Scientist: A tyrosine juts from a helix in the middle of this site, with arginines nearby. The target is a PadR family transcriptional regulator from Bacillota: MDGQMKKGVLELCILHEVAKKETYGYEILNTIGGVFPGMDRSTVYGVLRRLNADGSTEARMGSGESGGPQRRYYRITESGRAALRELTAEWNAILGAVRKLGIER

The starting minibinder is: LTEEEHKEKLEAYSDPIADIFAMAGMSSDEFEREMREAKSLAEGFRIQIRHVKKIIRENPDNPPLRKELRSLIREIERALRNALQ

In silico complex, binder last:
């Protein structure tokens, strides 16, 4: 799979997960690794860093309620929600185009 | 890979390692200091490997974590080999 296609899919997946609730980076790695086995952690975390750097997510230090250690938590921003909507629309357009060409599954 | 791509890979591993220190209840201060003082990409990868091995050693009663961290070490070792070519 082309590297740009992987990054676009990862952006969609990561923004989707962060939009569900505030979460920390290692949780994102575990979730994505479960869906995309064999994907390097550096690839996933690189996309997460870029999303944070471009303002689609924001980070804060915090701890869980069970007295957990300080972790970097990510939450989606308004800019990130706009990007998520755009990525979702582009993905649905791709699915529609693929189906029109008769590519199954 | 270009030197910039190796640098980006090095930086991408550092945040998950810091998160793992936090999850294990261990301070990442020494790790972060060593990474700031590293004078080469190869030294940076070696620092990462050494500290992940330390986390494994400090957590003998957590097999899932140890298995995951051994896998992470193999990833970083591959990155180090590629950076040294």
């Amino acid at each position: 799979m082309d590297g740009q296609m992987k990054k676009g899919v990862l952006e969609l997946c990561i923004l989707h997960e962060v939009a569900k609730k505030e979460t920390y980076g290692y949780e994102i790695l575990n979730t994505i690794g479960g869906v995309f086995p064999g994907m390097d952690r550096s690839t996933v975390y690189g996309v997460l860093r870029r999303l944070n750097a471009d303002g689609s997510t924001e980070a804060r230090m915090g701890s869980g309620e069970s007295g957990g250690p300080q972790r970097r938590y990510y939450r989606i921003t308004e800019s990130g929600r706009a990007a998520l909507r755009e990525l979702t629309a582009e993905w649905n357009a791709i699915l529609g185009a693929v189906r029109k060409l008769g590519i199954e599954r | 890979l270009t030197e910039e791509e190796h640098k980006e890979k090095l930086e991408a591993y550092s945040d998950p390692i810091a998160d793992i220190f936090a999850m294990a209840g261990m301070s990442s201060d020494e790790f972060e200091r060593e990474m700031r003082e590293a004078k080469s990409l190869a030294e940076g990868f070696r620092i990462q490997i050494r500290h992940v091995k330390k986390i494994i050693r400090e957590n003998p009663d957590n097999p899932p974590l140890r298995k995951e961290l051994r896998s992470l070490i193999r990833e970083i070792e591959r990155a180090l080999r590629n950076a040294l070519q």

Colleague: Every structure and effect on binding here is a computed prediction, with nothing measured. That tyrosine is the target's Tyr45, and the binder faces the site with helices 1 and 4.

Scientist: The binder's Asp19, in helix 1, rests on the target's Tyr26 and hydrogen-bonds to its backbone. With threonine in place of Asp19, should we expect improvement?

Colleague: No, expect a decline, with no reliable pose. Threonine may be unable to replace that backbone bond.

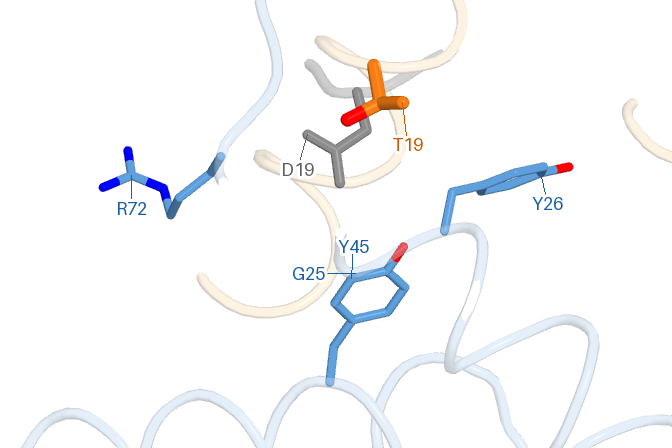
Threonine in place of Asp19 near the target's Tyr26 and Tyr45, with old side chains gray, new ones orange and target residues blue. The close-ups each come from a single predicted structure, whose polar contacts are dashed; some don't hold up in repeat predictions, and the text doesn't count them.

Scientist: My budget only covers improvements. Does histidine in place of Tyr13, which lies against the target's Ser42 from helix 1, qualify?

Colleague: It doesn't; predicted binding falls sharply and the pose is uncertain. The smaller ring perhaps covers that patch poorly.

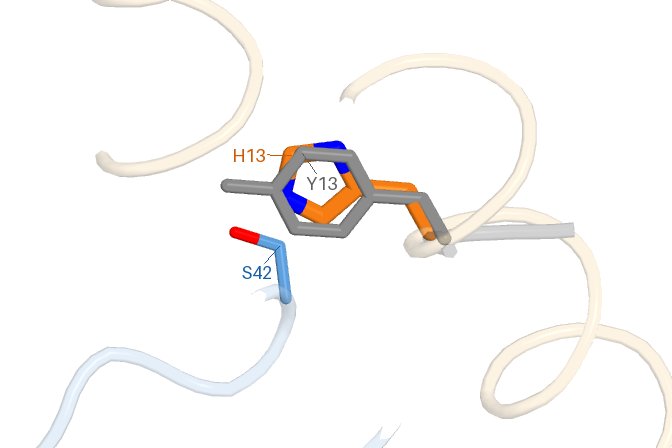
Histidine in place of Tyr13, beside the target's Ser42.

Scientist: Glu75, in helix 4, sits near the like-charged Asp40 of the target but bonds to both the side chain and backbone of its Arg41. What would you anticipate from asparagine there?

Colleague: A predicted decline, without a dependable pose. Being shorter and neutral, asparagine probably gives up more at Arg41 than it saves in repulsion.

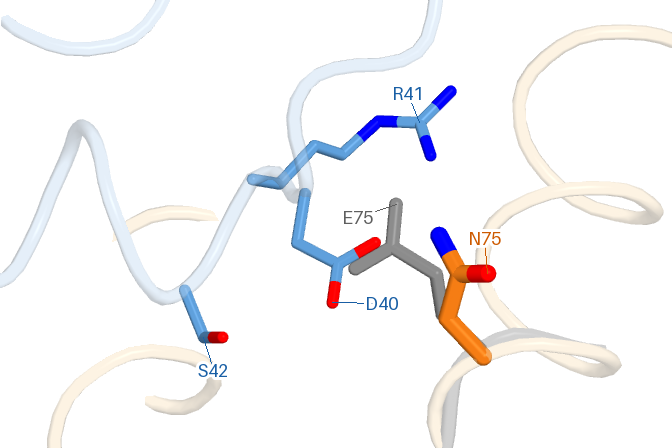
Asparagine in place of Glu75, overlaid on the earlier pose, near the target's Asp40 and Arg41.

Scientist: Take serine in place of Asp15, serine in place of Ala22 and glutamine in place of Arg78. On the target, Asp15 meets Tyr45 and pairs with Arg72, Ala22 grazes Pro69 through Arg71, and Arg78 pairs with Asp40. Is this a worse binder?

Colleague: Yes, it is predicted to bind worse, and its placement is unclear. Removing charged partners could explain that, though no single change can be blamed.

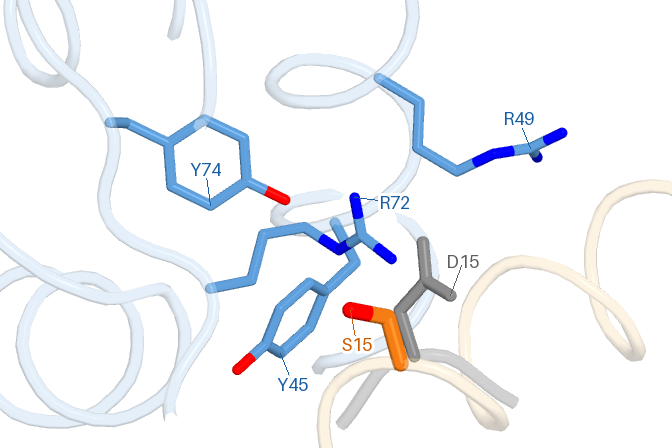
Serine in place of Asp15, near the target's Tyr45, Arg49 and Arg72.

Scientist: Glu68, in helix 4, hydrogen-bonds to the target's Tyr26 and makes a backbone hydrogen bond with its Arg41. Is binding lost with glutamine there?

Colleague: Yes, predicted binding declines, and no pose is trustworthy. Glutamine is similar in size, so the charge likely matters.

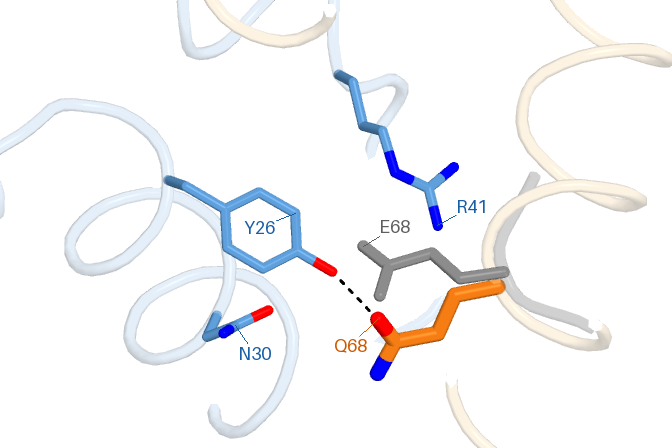
Glutamine in place of Glu68, near the target's Tyr26 and Arg41.

Scientist: Briefly: tyrosine in place of Glu11, leucine in place of Tyr13 and aspartate in place of Leu72? The originals meet the target's Arg49, Ser42 and Arg41, respectively.

Colleague: They badly impair predicted binding, leaving the pose unresolved. Losing Glu11's salt bridge, Tyr13's ring or Leu72's nonpolar packing could each contribute.

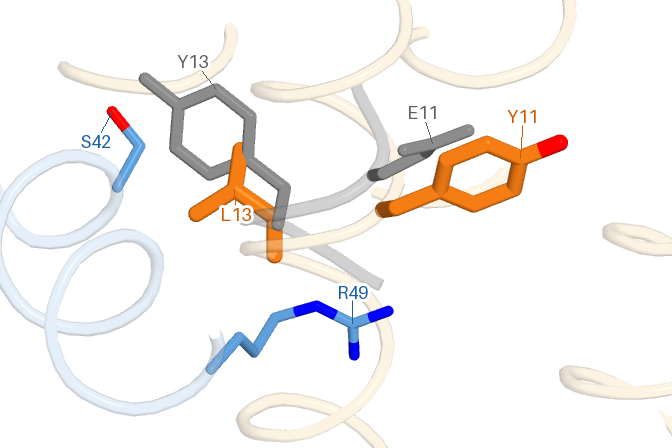
Leucine in place of Tyr13 and tyrosine in place of Glu11, with the target's Ser42 and Arg49.

Scientist: Should we expect improvement from leucine in place of Asp15, serine in place of Glu68 and lysine in place of Ser71? Those acids meet the target's Arg72 and Tyr26, while Ser71 brushes its Arg41.

Colleague: No, expect a decline, again without a firm pose. A more positive binder probably suits this arginine-rich surface poorly.

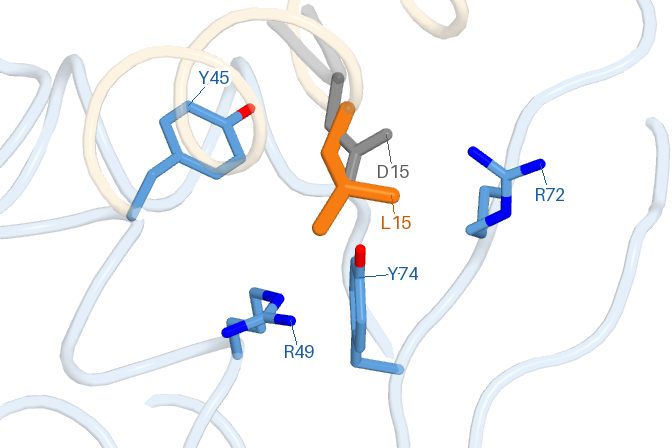
Leucine in place of Asp15, near the target's Tyr45, Arg49 and Arg72.

Scientist: Does tyrosine in place of Asp19, the partner of the target's Tyr26 backbone, earn my budget?

Colleague: It doesn't; predicted binding drops steeply, with no convincing pose. Taken with threonine, this suggests the spot prefers a compact carboxylate.

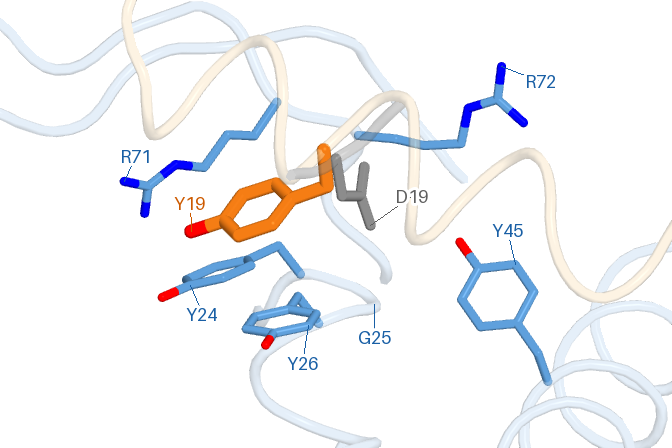
Tyrosine in place of Asp19, overlaid on the earlier pose, near the target's Tyr26 and Tyr45.

Scientist: Pro16, within helix 1, leans on the target's Tyr45. What would you anticipate from alanine?

Colleague: A large predicted improvement, making this the best design so far. Alanine keeps the Tyr45 contact, and the binder's Glu11 and Asp15 settle against the target's Arg49, Asp15 with a new salt bridge, although Asp19 loses its backbone bond. Proline lacks the amide hydrogen a helix needs, so alanine probably steadies helix 1 while staying small.

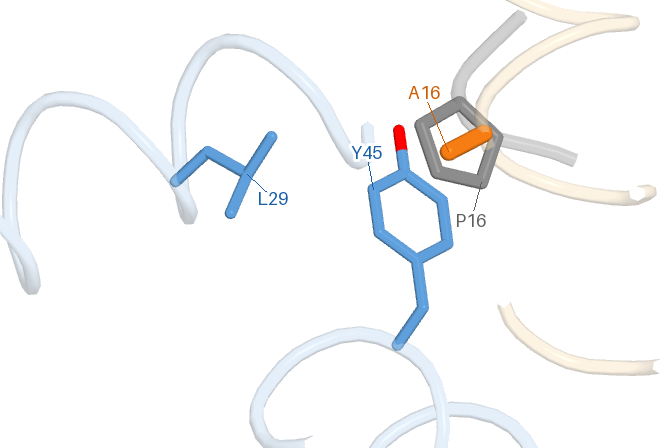
Alanine in place of Pro16, near the target's Tyr45 and Leu29.

Scientist: Keeping Ala16, take phenylalanine in place of Tyr13, glutamate in place of Ala22 and valine in place of Glu68. On the target, Tyr13 meets Ser42, Ala22 skims Pro69 and Gln70, and Glu68 holds Tyr26 and now salt-bridges Arg41. Is this worse than the best design so far?

Colleague: Yes, far worse in the prediction. Phe13 still meets Ser42 and Glu22 bonds to the target's Arg72 backbone, but Val68 hardly reaches its neighbours and the binder's Leu72 leaves Arg41. Losing Glu68's polar bonds is a plausible cause, though not an isolated one.

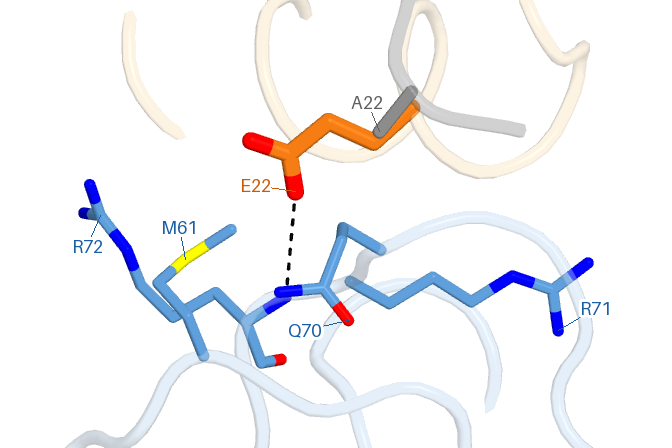
Glutamate in place of Ala22, near the target's Gln70, Arg71 and Arg72.

Scientist: His51, in helix 3, has no lasting target contact. Is binding lost with phenylalanine there?

Colleague: No, it's predicted to be preserved, and the best design so far stands. Phenylalanine is equally remote. The binder's Asp19 regains its backbone bond while Glu68 loses its salt bridge.

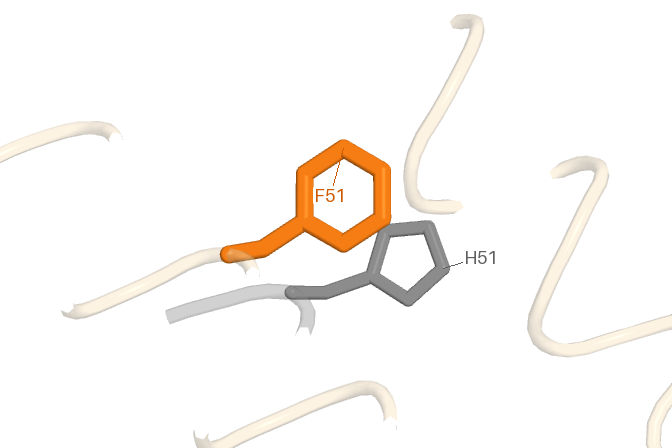
Phenylalanine in place of His51, with no target residue close enough to draw.

Scientist: Briefly: aspartate in place of Glu11, which packs and pairs with the target's Arg49?

Colleague: No meaningful predicted effect, so Glu11 stays. Aspartate keeps both interactions, suggesting that either acid reaches.

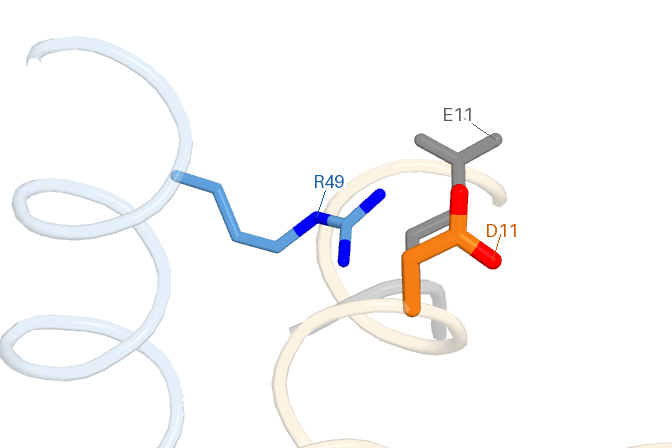
Aspartate in place of Glu11, beside the target's Arg49.

Scientist: Should we expect improvement from aspartate in place of Glu75, which rests on the target's Asp40 and Arg41?

Colleague: No, expect a decline. The Arg41 salt bridge survives, but the packing and backbone bond go. The binder's Lys9 and Tyr13 pick up Asp40 as Arg78 releases it. Asparagine also fared worse, so glutamate's reach seems important.

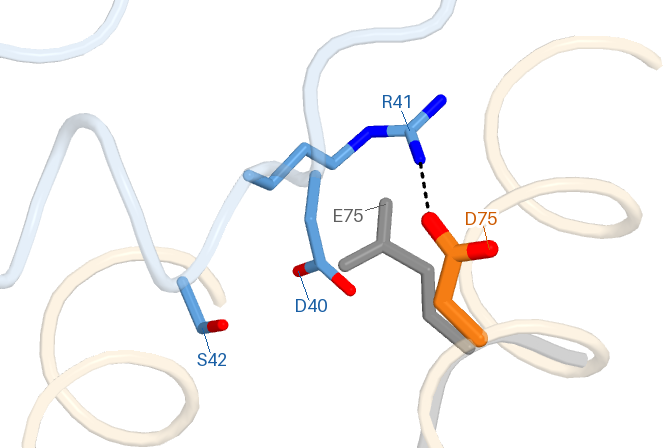
Aspartate in place of Glu75, near the target's Asp40 and Arg41.

Scientist: Do leucine in place of Tyr13, tyrosine in place of Asp15 and arginine in place of Ala16 merit the budget? On the target, Tyr13 meets Ser42, the other two meet Tyr45, and Asp15 pairs with Arg49 and Arg72.

Colleague: They don't; predicted binding goes far down. Tyr15 packs widely and hydrogen-bonds to the target's Tyr74, but cannot form salt bridges. Leu13 loses contact, Arg16 approaches the like-charged Arg41, and the binder's Ala12 lifts off. Added bulk apparently cannot offset these losses.

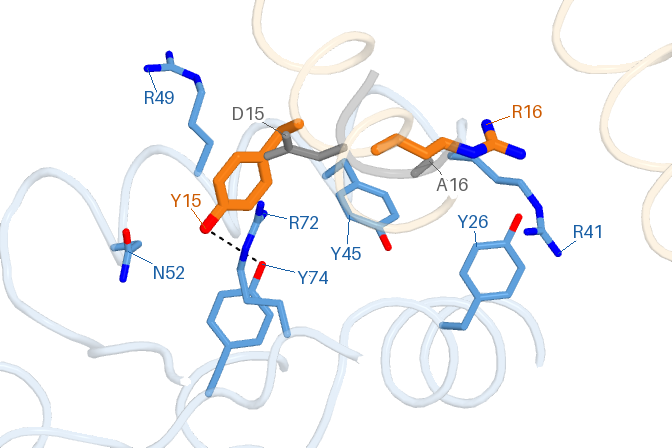
Tyrosine in place of Asp15 and arginine in place of Ala16, near the target's Arg41, Tyr45, Arg49 and Tyr74.

Scientist: Ala83, in helix 4, makes no steady contact. What would you anticipate from asparagine?

Colleague: Essentially no predicted change, presumably because it too stays clear of the target. It isn't kept.

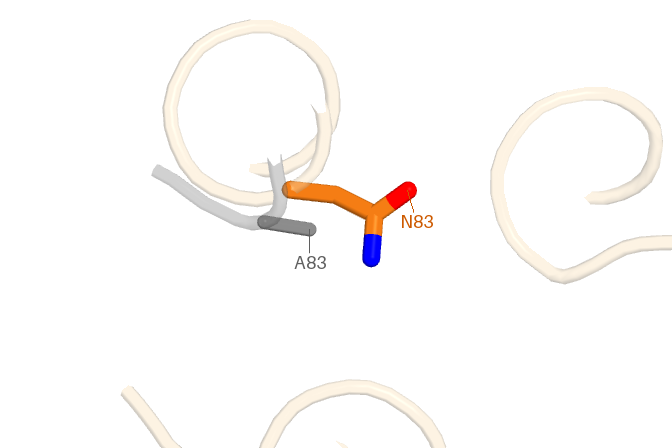
Asparagine in place of Ala83, with no target residue close enough to draw.

Scientist: Consider glutamate in place of Met23, phenylalanine in place of Glu68 and lysine in place of Ser71. Met23, in helix 1, and Glu68 flank the target's Tyr26, while Glu68 and Ser71 bond to its Arg41. Is this worse than the best design so far?

Colleague: Yes, it's predicted to bind much worse. Glu23 gains a salt bridge to the target's Arg71, but Phe68 offers only packing and Lys71 puts positive charge beside Arg41. The harm may lie around that arginine.

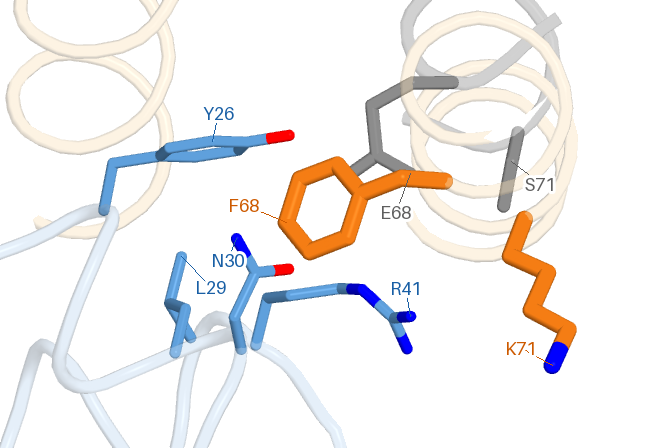
Phenylalanine in place of Glu68 and lysine in place of Ser71, near the target's Tyr26 and Arg41.

Scientist: Is binding lost with leucine in place of Lys9, glutamine in place of Glu11 and glutamate in place of Ala22? On the target, Lys9 hydrogen-bonds to Ser42, Glu11 pairs with Arg49 and Ala22 skims the Pro69 loop.

Colleague: Yes, predicted binding declines heavily. Leu9 scarcely meets Ser42, Gln11 only packs against Arg49, and Glu22 makes no firm contact. The lost polar bonds may be responsible, even though the binder's Glu8 takes up Arg49.

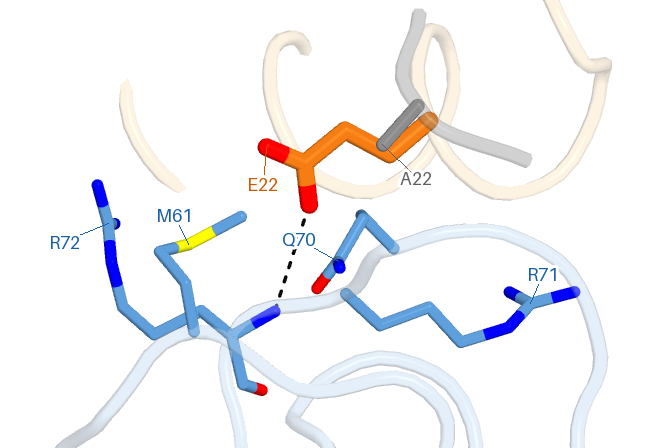
Glutamate in place of Ala22, near the target's Met61, Gln70 and Arg71.

Scientist: Briefly: valine in place of Ile17, glutamate in place of Met23 and glycine in place of Glu37, in helix 2? Only Met23 steadily touches the target, at Tyr26.

Colleague: They improve predicted binding and are carried forward. Glu23 keeps Tyr26 and pairs with the target's Arg71, while Val17 and Gly37 stay off the interface. The binder's Asp19 regains Tyr26 and Ala22 settles on Pro69, though Lys9's hydrogen bond and Glu68's salt bridge go. The new charge pair is an appealing explanation, but Glu23 is never tested alone.

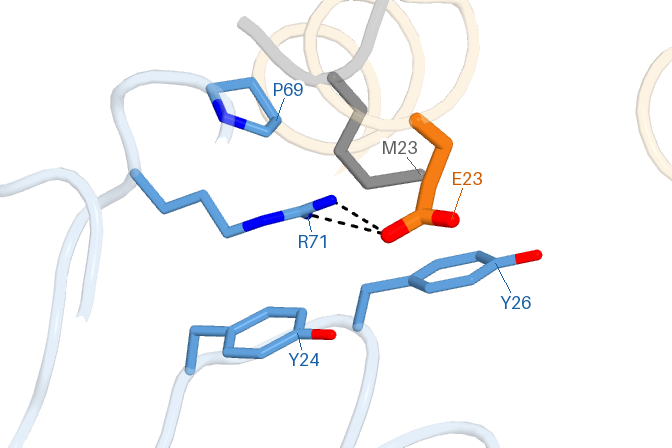
Glutamate in place of Met23, near the target's Tyr26, Pro69 and Arg71.

Scientist: Which design is best overall?

Colleague: That one, with Ala16, Val17, Glu23 and Gly37. It is predicted to bind far better than the start, with a confidently modelled interface: LTEEEHKEKLEAYSDAVADIFAEAGMSSDEFEREMRGAKSLAEGFRIQIRHVKKIIRENPDNPPLRKELRSLIREIERALRNALQ

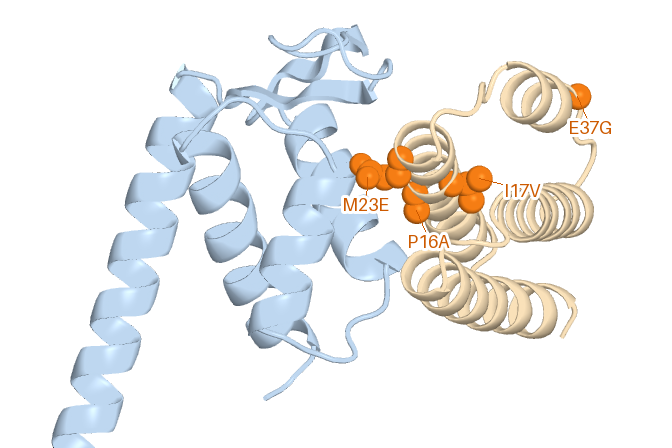
The final complex, with the target pale blue, the binder pale orange and side chains that differ from the start as orange spheres.

Scientist: What does this target want from a binder?

Colleague: The predictions favor acids facing its arginines and small residues against its Tyr45. In binder helix 1, that means alanine at 12 and 16, tyrosine at 13 for the target's Ser42, acids at 11 and 15 for its Arg49, aspartate at 19 for its Tyr26 backbone, and probably glutamate at 23 for its Arg71. In helix 4, full-length glutamates at 68 and 75 hold the target's Tyr26 and Arg41, supported by the binder's Ser71, Leu72 and Arg78.

They disfavor proline at 16, bulk at 19, and shortening Glu75 or neutralizing Glu68. On the less certain evidence of combined changes, they also disfavor positive charge beside the target's Arg41 and trading salt bridges for aromatic packing.